# Reading a binder interface on a bacterial L-threonine dehydrogenase

An arginine in the middle of an otherwise greasy, exposed strand is the landmark of this site. A binder strand running alongside can pair with its backbone, but the long charged side chain still has to be accommodated. The target is a bacterial NAD-dependent epimerase/dehydratase family protein, annotated as an L-threonine dehydrogenase; the sequence may be one domain of it.

Target sequence: MYGVTKVAGELLCDYYHTKYGVDIRGVRFPGLISYKTLPSGGTTDYAVDIYYSAIKEGKYTCFIGQGTSMDMMYMPDAIEAIIQLMNTDPEKLIHRNAFNISAMAFEPEEIKEAIQKFIPDFEMTYEVDPVRQAIAESWPDSLNISCAQEEWGFCPKYDLHAMTQDMLTKLQEKLATTV

The binder is a 65-residue minibinder, one short strand followed by helices.

Starting binder sequence: GYPLVPYPVDDPELIERRDSIIASFFRAAGYSEKEKGQAVEMIDAMVEEYGLPRSSAEKYKEALR

Co-folded model of the target and the binder:
Amino acid sequence: MYGVTKVAGELLCDYYHTKYGVDIRGVRFPGLISYKTLPSGGTTDYAVDIYYSAIKEGKYTCFIGQGTSMDMMYMPDAIEAIIQLMNTDPEKLIHRNAFNISAMAFEPEEIKEAIQKFIPDFEMTYEVDPVRQAIAESWPDSLNISCAQEEWGFCPKYDLHAMTQDMLTKLQEKLATTV
Amino acid sequence: GYPLVPYPVDDPELIERRDSIIASFFRAAGYSEKEKGQAVEMIDAMVEEYGLPRSSAEKYKEALR
């Protein structure tokens, strides 16, 4: 769930813009997936862990339950989005912050199947962690991204297949240089 | 993750106010170590790919530590 401190920050940015003309913008990201940042065991980290395990071991034990769909975005799309918003003419913006953005939504079976197109023998099983599962189930039900699309042209380019291809390519290179 | 996105300006006073507000928010936001890493990745991209001043980036990174 989006934290109270982050919502208060969005309201303060609106205030500072109105009172002092300070232009700061903000977005609300879904789960972010990156090959550069190591997973830390967070709820969305299964979607990074799975790629490492697929390459290293050919198998993964998922701590999030089957059918649990979560909104996700590949980091290159997130970076392009913030640069695009950073460059948007202030006169085009109706909103200054709290833009919801999302690129894809998938559950563990779908990312497994995407990986299997590149690693056919990849296997996945489940050992659900109740704490992380409860957190996953508390995520927002829907995100309306129309403001980002309309005001600054948000248009992510990676779907699950494209992200899987790029993640596997980048991580295979990364792990080859460290082994 | 939850980045604030600076809009480029030329006025040094507005730059200082903008960066001070962003740094203050990063200190207060309670980011996890994962979220700090993601924020740093985005800040680095803004410097490398788009011309965010290095002095601004250093202020944001310091606030994230």

That arginine is the target's R25. In the starting model, binder strand 1 lies beside the target strand I24 to F29, helix 1 covers Y16 and I24, and helix 2 runs from the S34 to D45 loop region down to M75, I82 and M86.

None of this is measured: a prediction model supplies the structures, and each effect comes from comparing its interface scores. Each trial modifies the parent, meaning the best design so far.

## Helix 2 at the S34 and T37 loop

Trial 1 is E41K. The binder's E41, on helix 2, hydrogen-bonds to the target's S34 and T37 and packs against K36 and M75. Under E41K, predicted affinity for the target goes down sharply, so the parent stays. The model gives no trustworthy placement for K41, so its contacts can't be read. A likely reason is charge: a lysine now faces the target's K36, where a glutamate suited it.

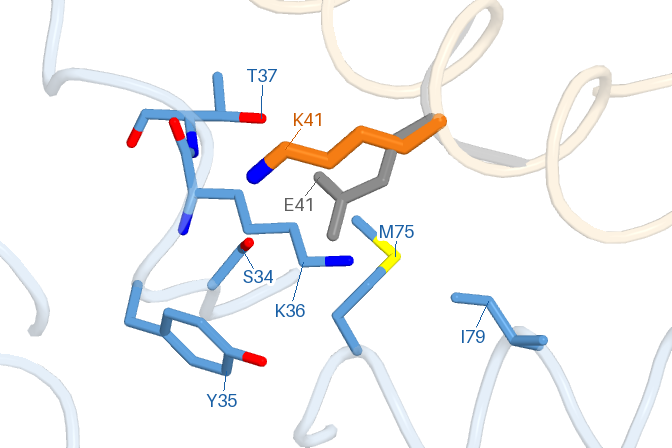
Close-up of E41K, with the old side chain in gray, the new one in orange and target residues including S34, K36, T37 and M75 in blue. Dashes in these pictures mark polar contacts in a single prediction; the discussion ignores those that don't recur across predictions.

Trial 2 is F25M + E41N. The binder's F25, on helix 1, packs on the target's K6 and G9; E41 has the contacts just described. Predicted binding after F25M + E41N is far worse than that of the parent, which is kept. Again the model doesn't settle on a reliable arrangement. Asparagine removes the negative charge near K36, which may matter, but the pair can't be separated.

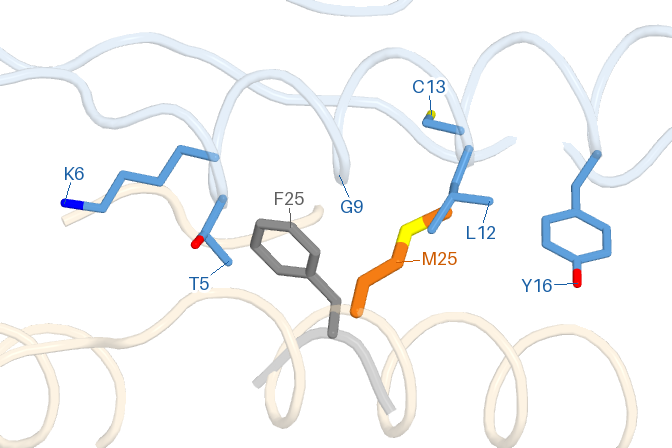
Close-up of F25M, with target residues including T5, K6, G9 and Y16.

## The D23 turn and the L32 edge

Trial 3 is Y7V. The binder's Y7 follows strand 1, pairs backbone to backbone with the target's D23, and packs on D23, R25 and P90. The interaction between the target and the Y7V variant is predicted to be essentially unaffected, and the parent stays. V7 keeps the backbone pairing and the contacts with D23 and R25, losing only P90. The retained pairing probably explains the tolerance.

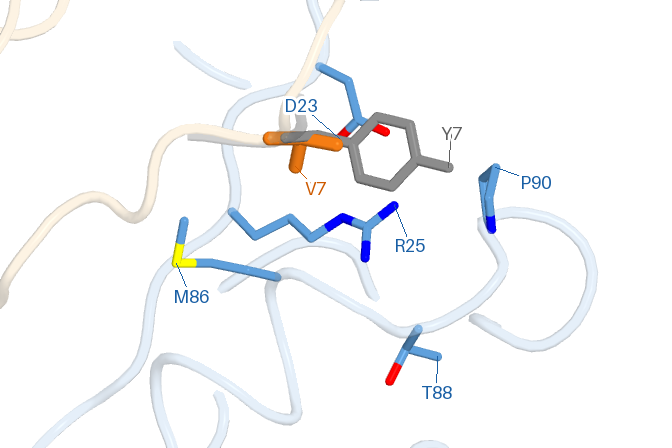
Close-up of Y7V, with target residues including D23, R25 and P90.

Trial 4 is Q38Y. The binder's Q38, on helix 2, packs on the target's L32 and M75. The sequence containing Q38Y is predicted to bind the target more tightly, and it becomes the new parent. Y38 still covers L32 and M75, adds S34 and T37, and its side chain hydrogen-bonds to the backbone of L32. A larger aromatic side chain with a polar tip plausibly suits this mixed surface.

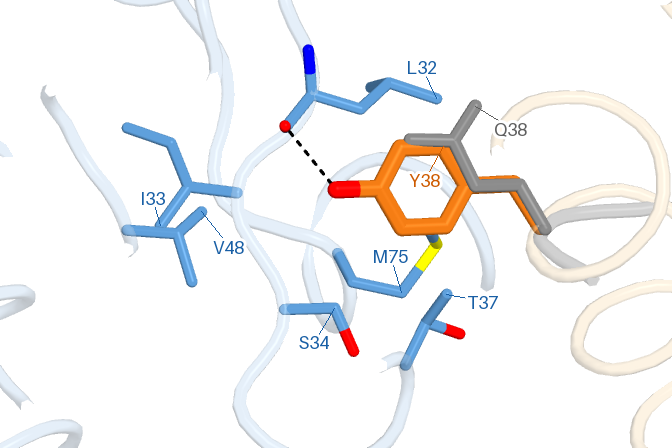
Close-up of Q38Y, with target residues including L32, S34, T37 and M75.

## Strand 1 at I24, helix 2 at I79, helix 1 at Y16

Trial 5 is L4Y. The binder's L4, on strand 1, packs on the target's C13 and I24. The predicted effect of L4Y on target engagement is a reduction relative to the parent, which carries on. Y4 keeps I24 but loses C13, and the binder's F25 lets go of K6. Tyrosine is probably too bulky here to replace leucine's fit.

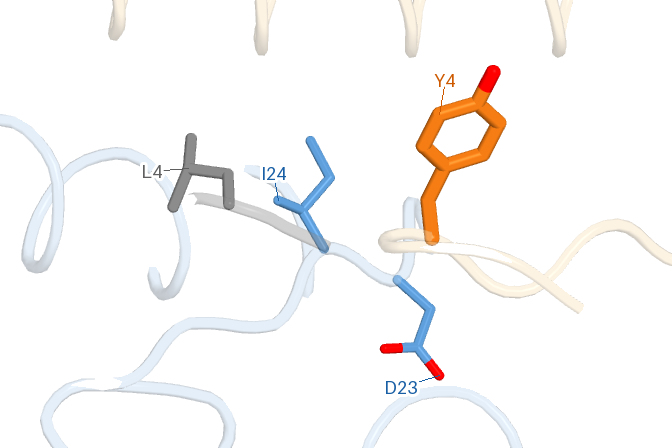
Close-up of L4Y, with the target's D23 and I24.

Trial 6 is A45Y. The binder's A45, on helix 2, sits against the target's I79. Under A45Y, predicted affinity goes down sharply, and the parent stays. Y45 still packs on I79, while the binder's Y2 loses V27. Crowding by the much larger side chain is a reasonable guess, though the contacts alone don't account for so large a drop.

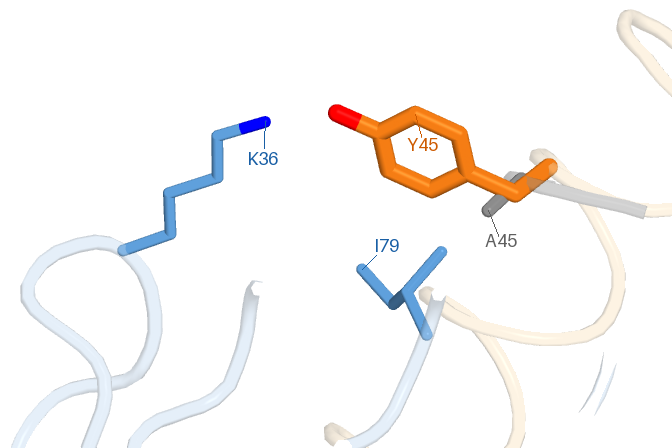
Close-up of A45Y, with the target's K36 and I79.

Trial 7 is I21N + Y31M. The binder's I21, on helix 1, packs on the target's Y16 and I24; Y31, in the loop after that helix, packs on K6. Predicted binding after I21N + Y31M is far worse than that of the parent, which is retained. N21 hydrogen-bonds to Y16 but leaves I24, and M31 finds no lasting partner. Y2 loses V27, and Y7 loses its backbone pairing with D23 and its packing on R25. Putting a polar side chain beside I24 may be costly, but the trial can't apportion blame.

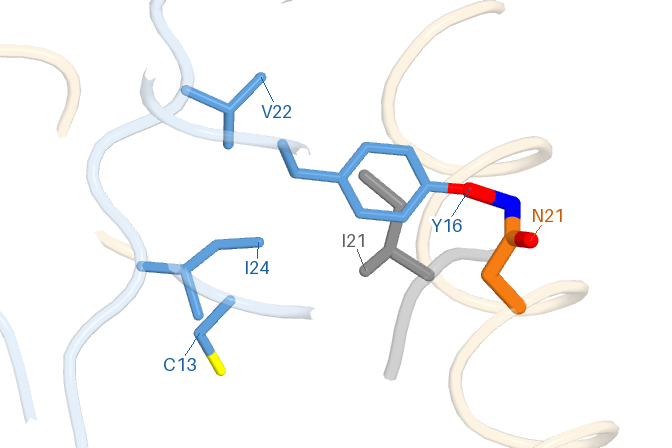
Close-up of I21N, with target residues including Y16, V22 and I24.

## The binder's first residue and the E80 side of helix 2

Trial 8 is G1K. The binder's G1 starts strand 1 and only grazes the target's K6 and F29. The interaction between the target and the G1K variant is predicted to suffer, and the parent stays. K1 makes no stable contact. Further along, V5 loses its packing on R25, and Y7 loses both its backbone pairing with D23 and its contact with P90. Like charge near K6 could be unfavorable, though that is only a guess.

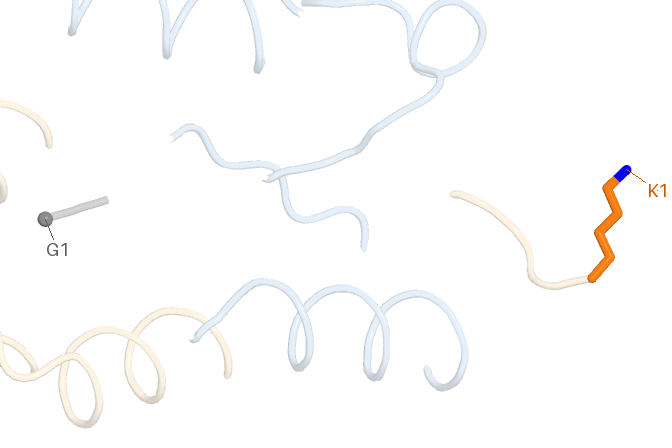
Close-up of G1K, where no target residue is close enough to be drawn.

Trial 9 is E49D. The binder's E49, on helix 2, packs on the target's I83 with its negative charge near that of E80. The sequence containing E49D is predicted to bind the target more loosely, so the parent is unchanged. D49 hardly reaches I83, Y50 also loses I83, and Y2 loses V27. The shorter side chain probably gives up contact while keeping the awkward charge.

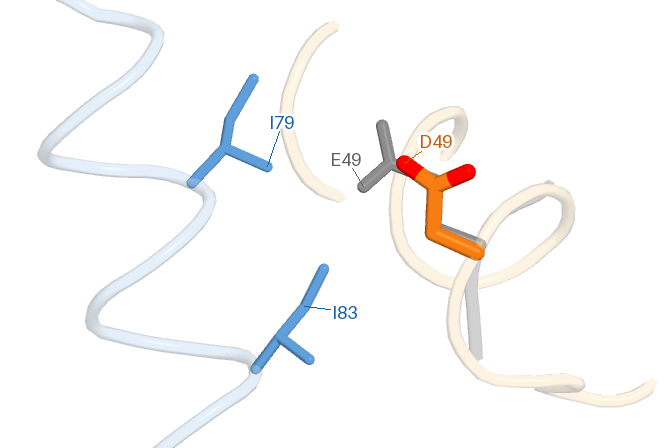
Close-up of E49D, with the target's I79 and I83.

## D23, L32 and G9 revisited

Trial 10 is Y7F + Y38F. In the parent, the binder's Y7 pairs with the target's D23 through the backbone and packs on D23, R25, M86 and P90. Y38 packs on L32, S34, T37 and M75, with its side chain hydrogen-bonded to the backbone of L32. The predicted effect of Y7F + Y38F on target engagement is a reduction relative to the parent, which is kept. F7 retains only packing on D23; F38 keeps all its packing but not the hydrogen bond. Losing that bond may contribute, but the two substitutions aren't separated.

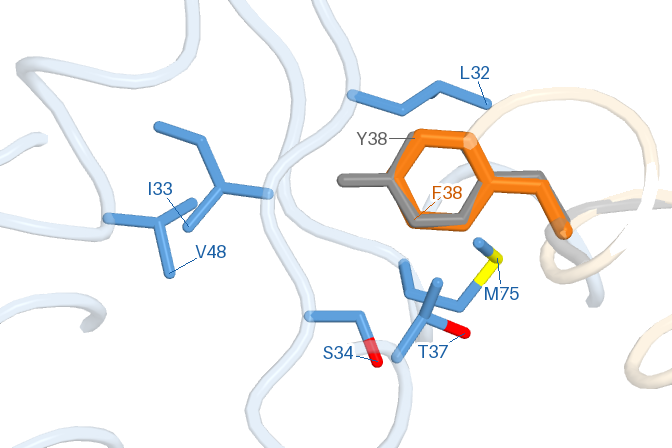
Close-up of Y38F, with target residues including L32, S34, T37 and M75.

Trial 11 is F25Y. The binder's F25 packs on the target's K6 and G9 from helix 1. Under F25Y, predicted affinity holds about steady, and the parent stays. Y25 touches the same two residues. Elsewhere, the backbone of G1 bonds to E10, and Y2 gains backbone pairing with V27 but loses its packing on V27 and R28. The likely reason is that the aromatic ring, and so most of the contact, is preserved.

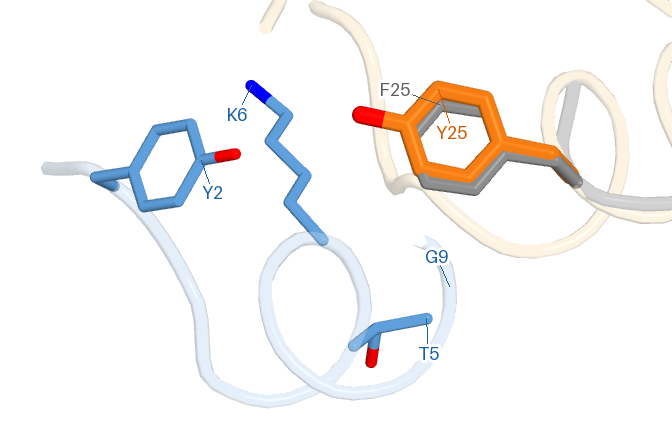
Close-up of F25Y, with the target's Y2, T5, K6 and G9.

## Strand 1 beside V27 and F29

Trial 12 is P3L. The binder's P3, on strand 1, packs on the target's F29. Predicted binding after P3L is far better than that of the running best, and this becomes the new parent. L3 pairs backbone to backbone with V27 and packs on F29 and I82. G1 gains backbone pairing with F29, V5 reaches L85, and P6 reaches M86, while L4 loses C13 and F25 loses K6. Proline is poorly suited to strand pairing and leucine is well suited, which fits the new backbone bonds.

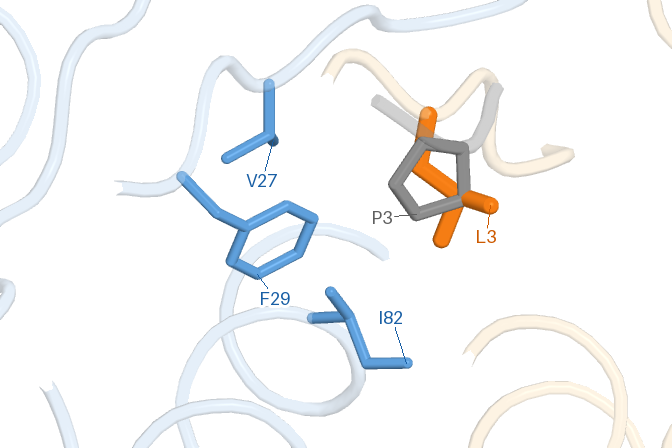
Close-up of P3L, with the target's V27, F29 and I82.

## Helix 2 over I79, I82 and I83

Trial 13 is R17K + A45F. The binder's R17, on helix 1, packs on the target's Y20; A45 packs on I79. The interaction between the target and the R17K + A45F variant is predicted to suffer badly, and the parent stays. K17 shifts to V22, F45 remains on I79, and E41 loses its hydrogen bond to the backbone of T37. Bulk at position 45 is again a plausible culprit, but R17K came with it.

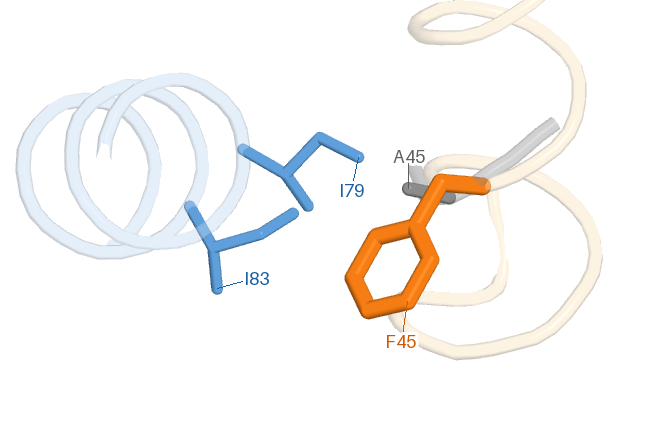
Close-up of A45F, with the target's I79 and I83.

Trial 14 is E49L. The binder's E49 packs on the target's I83 and sits near the like-charged E80. The sequence containing E49L is predicted to bind the target with much the same tightness, so the parent stays. L49 packs on I83 as before. The charge clash is gone, but the contact is no broader, which may be why little changes.

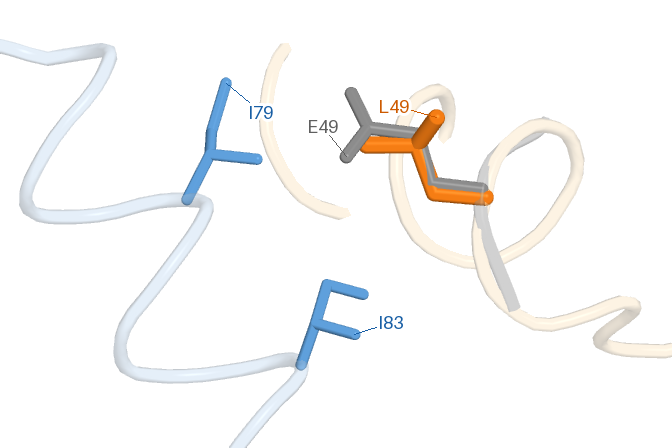
Close-up of E49L, with the target's I79 and I83.

Trial 15 is M46F + E49M. The binder's M46, on helix 2, packs on the target's I82 and M86; E49 is as in the previous trial. The predicted effect of M46F + E49M on target engagement is an improvement relative to the running best, and the pair is carried forward. F46 spans I79, I82, I83 and M86, and M49 covers I79 and I83. M42 gains L32, while L3 loses F29 and I82 and V5 loses L85. Broader hydrophobic cover is the likely reason, with the credit shared.

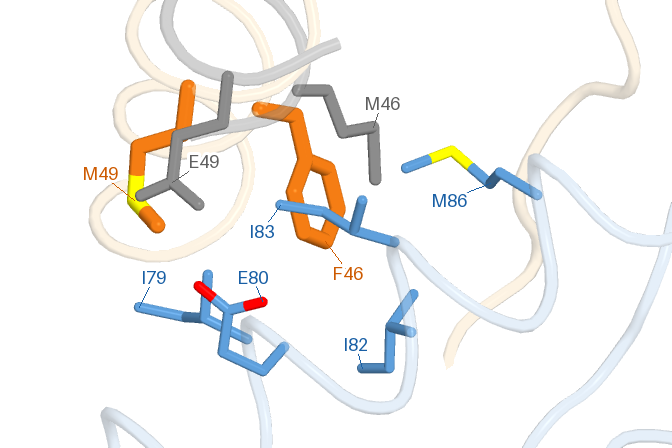
Close-up of M46F + E49M, with target residues including I79, I82, I83 and M86.

## T44, then S34 and T37 again

Trial 16 is I22V + K34P. The binder's I22, on helix 1, packs on the target's I24; K34, on helix 2, hydrogen-bonds to T44. Under I22V + K34P, predicted affinity goes down sharply, and the parent stays. V22 keeps I24, but P34 swaps the T44 bond for packing on S40. There are gains too: the side chain of Y2 bonds to the backbone of N97, L3 packs on I82, and Y38 bonds to D45. Loss of lysine's polar contact may matter, but the pair hides each share.

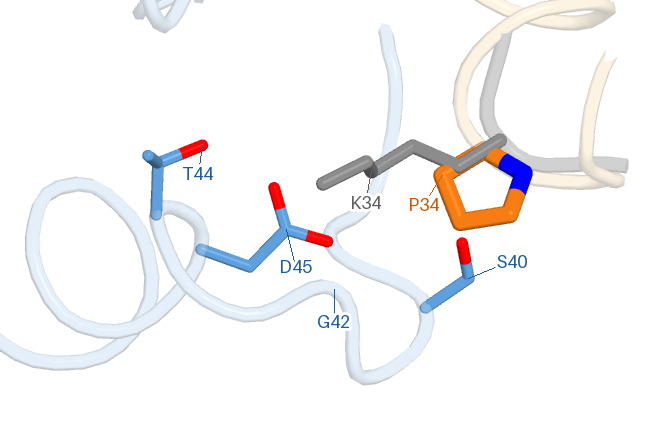
Close-up of K34P, with the target's S40, G42, T44 and D45.

Trial 17 is E41Y. The binder's E41 still hydrogen-bonds to the target's S34 and T37 and packs on K36 and M75. Predicted binding after E41Y is far worse than that of the parent, which stands. Y41 packs on K36, M75 and I79 but makes neither hydrogen bond. Y2 bonds to the backbone of A98, L3 regains F29 and L4 regains C13, while M42 loses L32 and F46 loses I79 and I83. The likely cost is the loss of glutamate's charge and polar contacts.

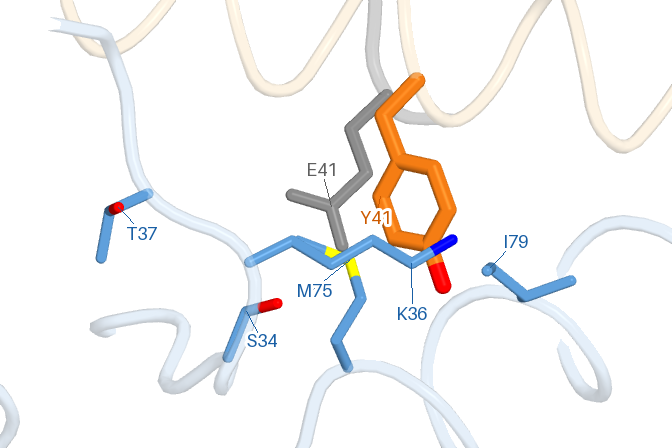
Close-up of E41Y, with target residues including S34, K36, T37, M75 and I79.

## The final complex

The best design overall is the parent left by trial 15, carrying Q38Y, P3L, M46F and E49M. It is predicted to bind far better than the starting design.

Final binder sequence: GYLLVPYPVDDPELIERRDSIIASFFRAAGYSEKEKGYAVEMIDAFVEMYGLPRSSAEKYKEALR

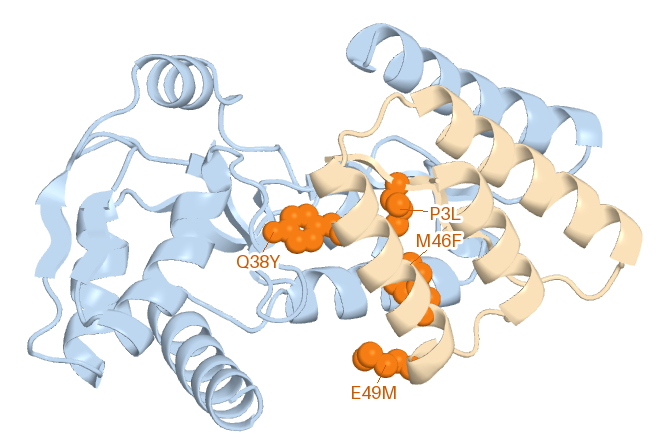
The whole final complex, with the target in pale blue, the binder in pale orange and the side chains that differ from the start as orange spheres.

## What this target wants from a binder

The predictions favor a strand that pairs cleanly with the target's D23 to F29 stretch. Position 3 wants a strand-friendly hydrophobic residue such as leucine rather than proline, and position 4 prefers leucine to tyrosine. Glycine serves better than lysine at position 1. Position 7 tolerates valine, provided the backbone pairing with D23 survives.

On helix 1, position 25 accepts either phenylalanine or tyrosine against K6 and G9. Position 21 probably wants a hydrophobic residue near I24, although asparagine was tried only alongside another substitution.

Helix 2 is the more demanding element. Position 41 favors glutamate beside S34, K36 and T37: lysine and tyrosine each fare far worse alone, as does asparagine in a pair. Position 38 favors tyrosine over glutamine, and its hydroxyl may help at L32. Position 45 should stay small, a lesson clear for tyrosine and only suggestive for phenylalanine. Over I79, I82, I83 and M86, phenylalanine at 46 with methionine at 49 works as a pair. At 49, leucine alone changes little and aspartate is worse, so avoid a short acidic side chain there. Keeping lysine at 34, near T44, looks prudent but isn't proven separately.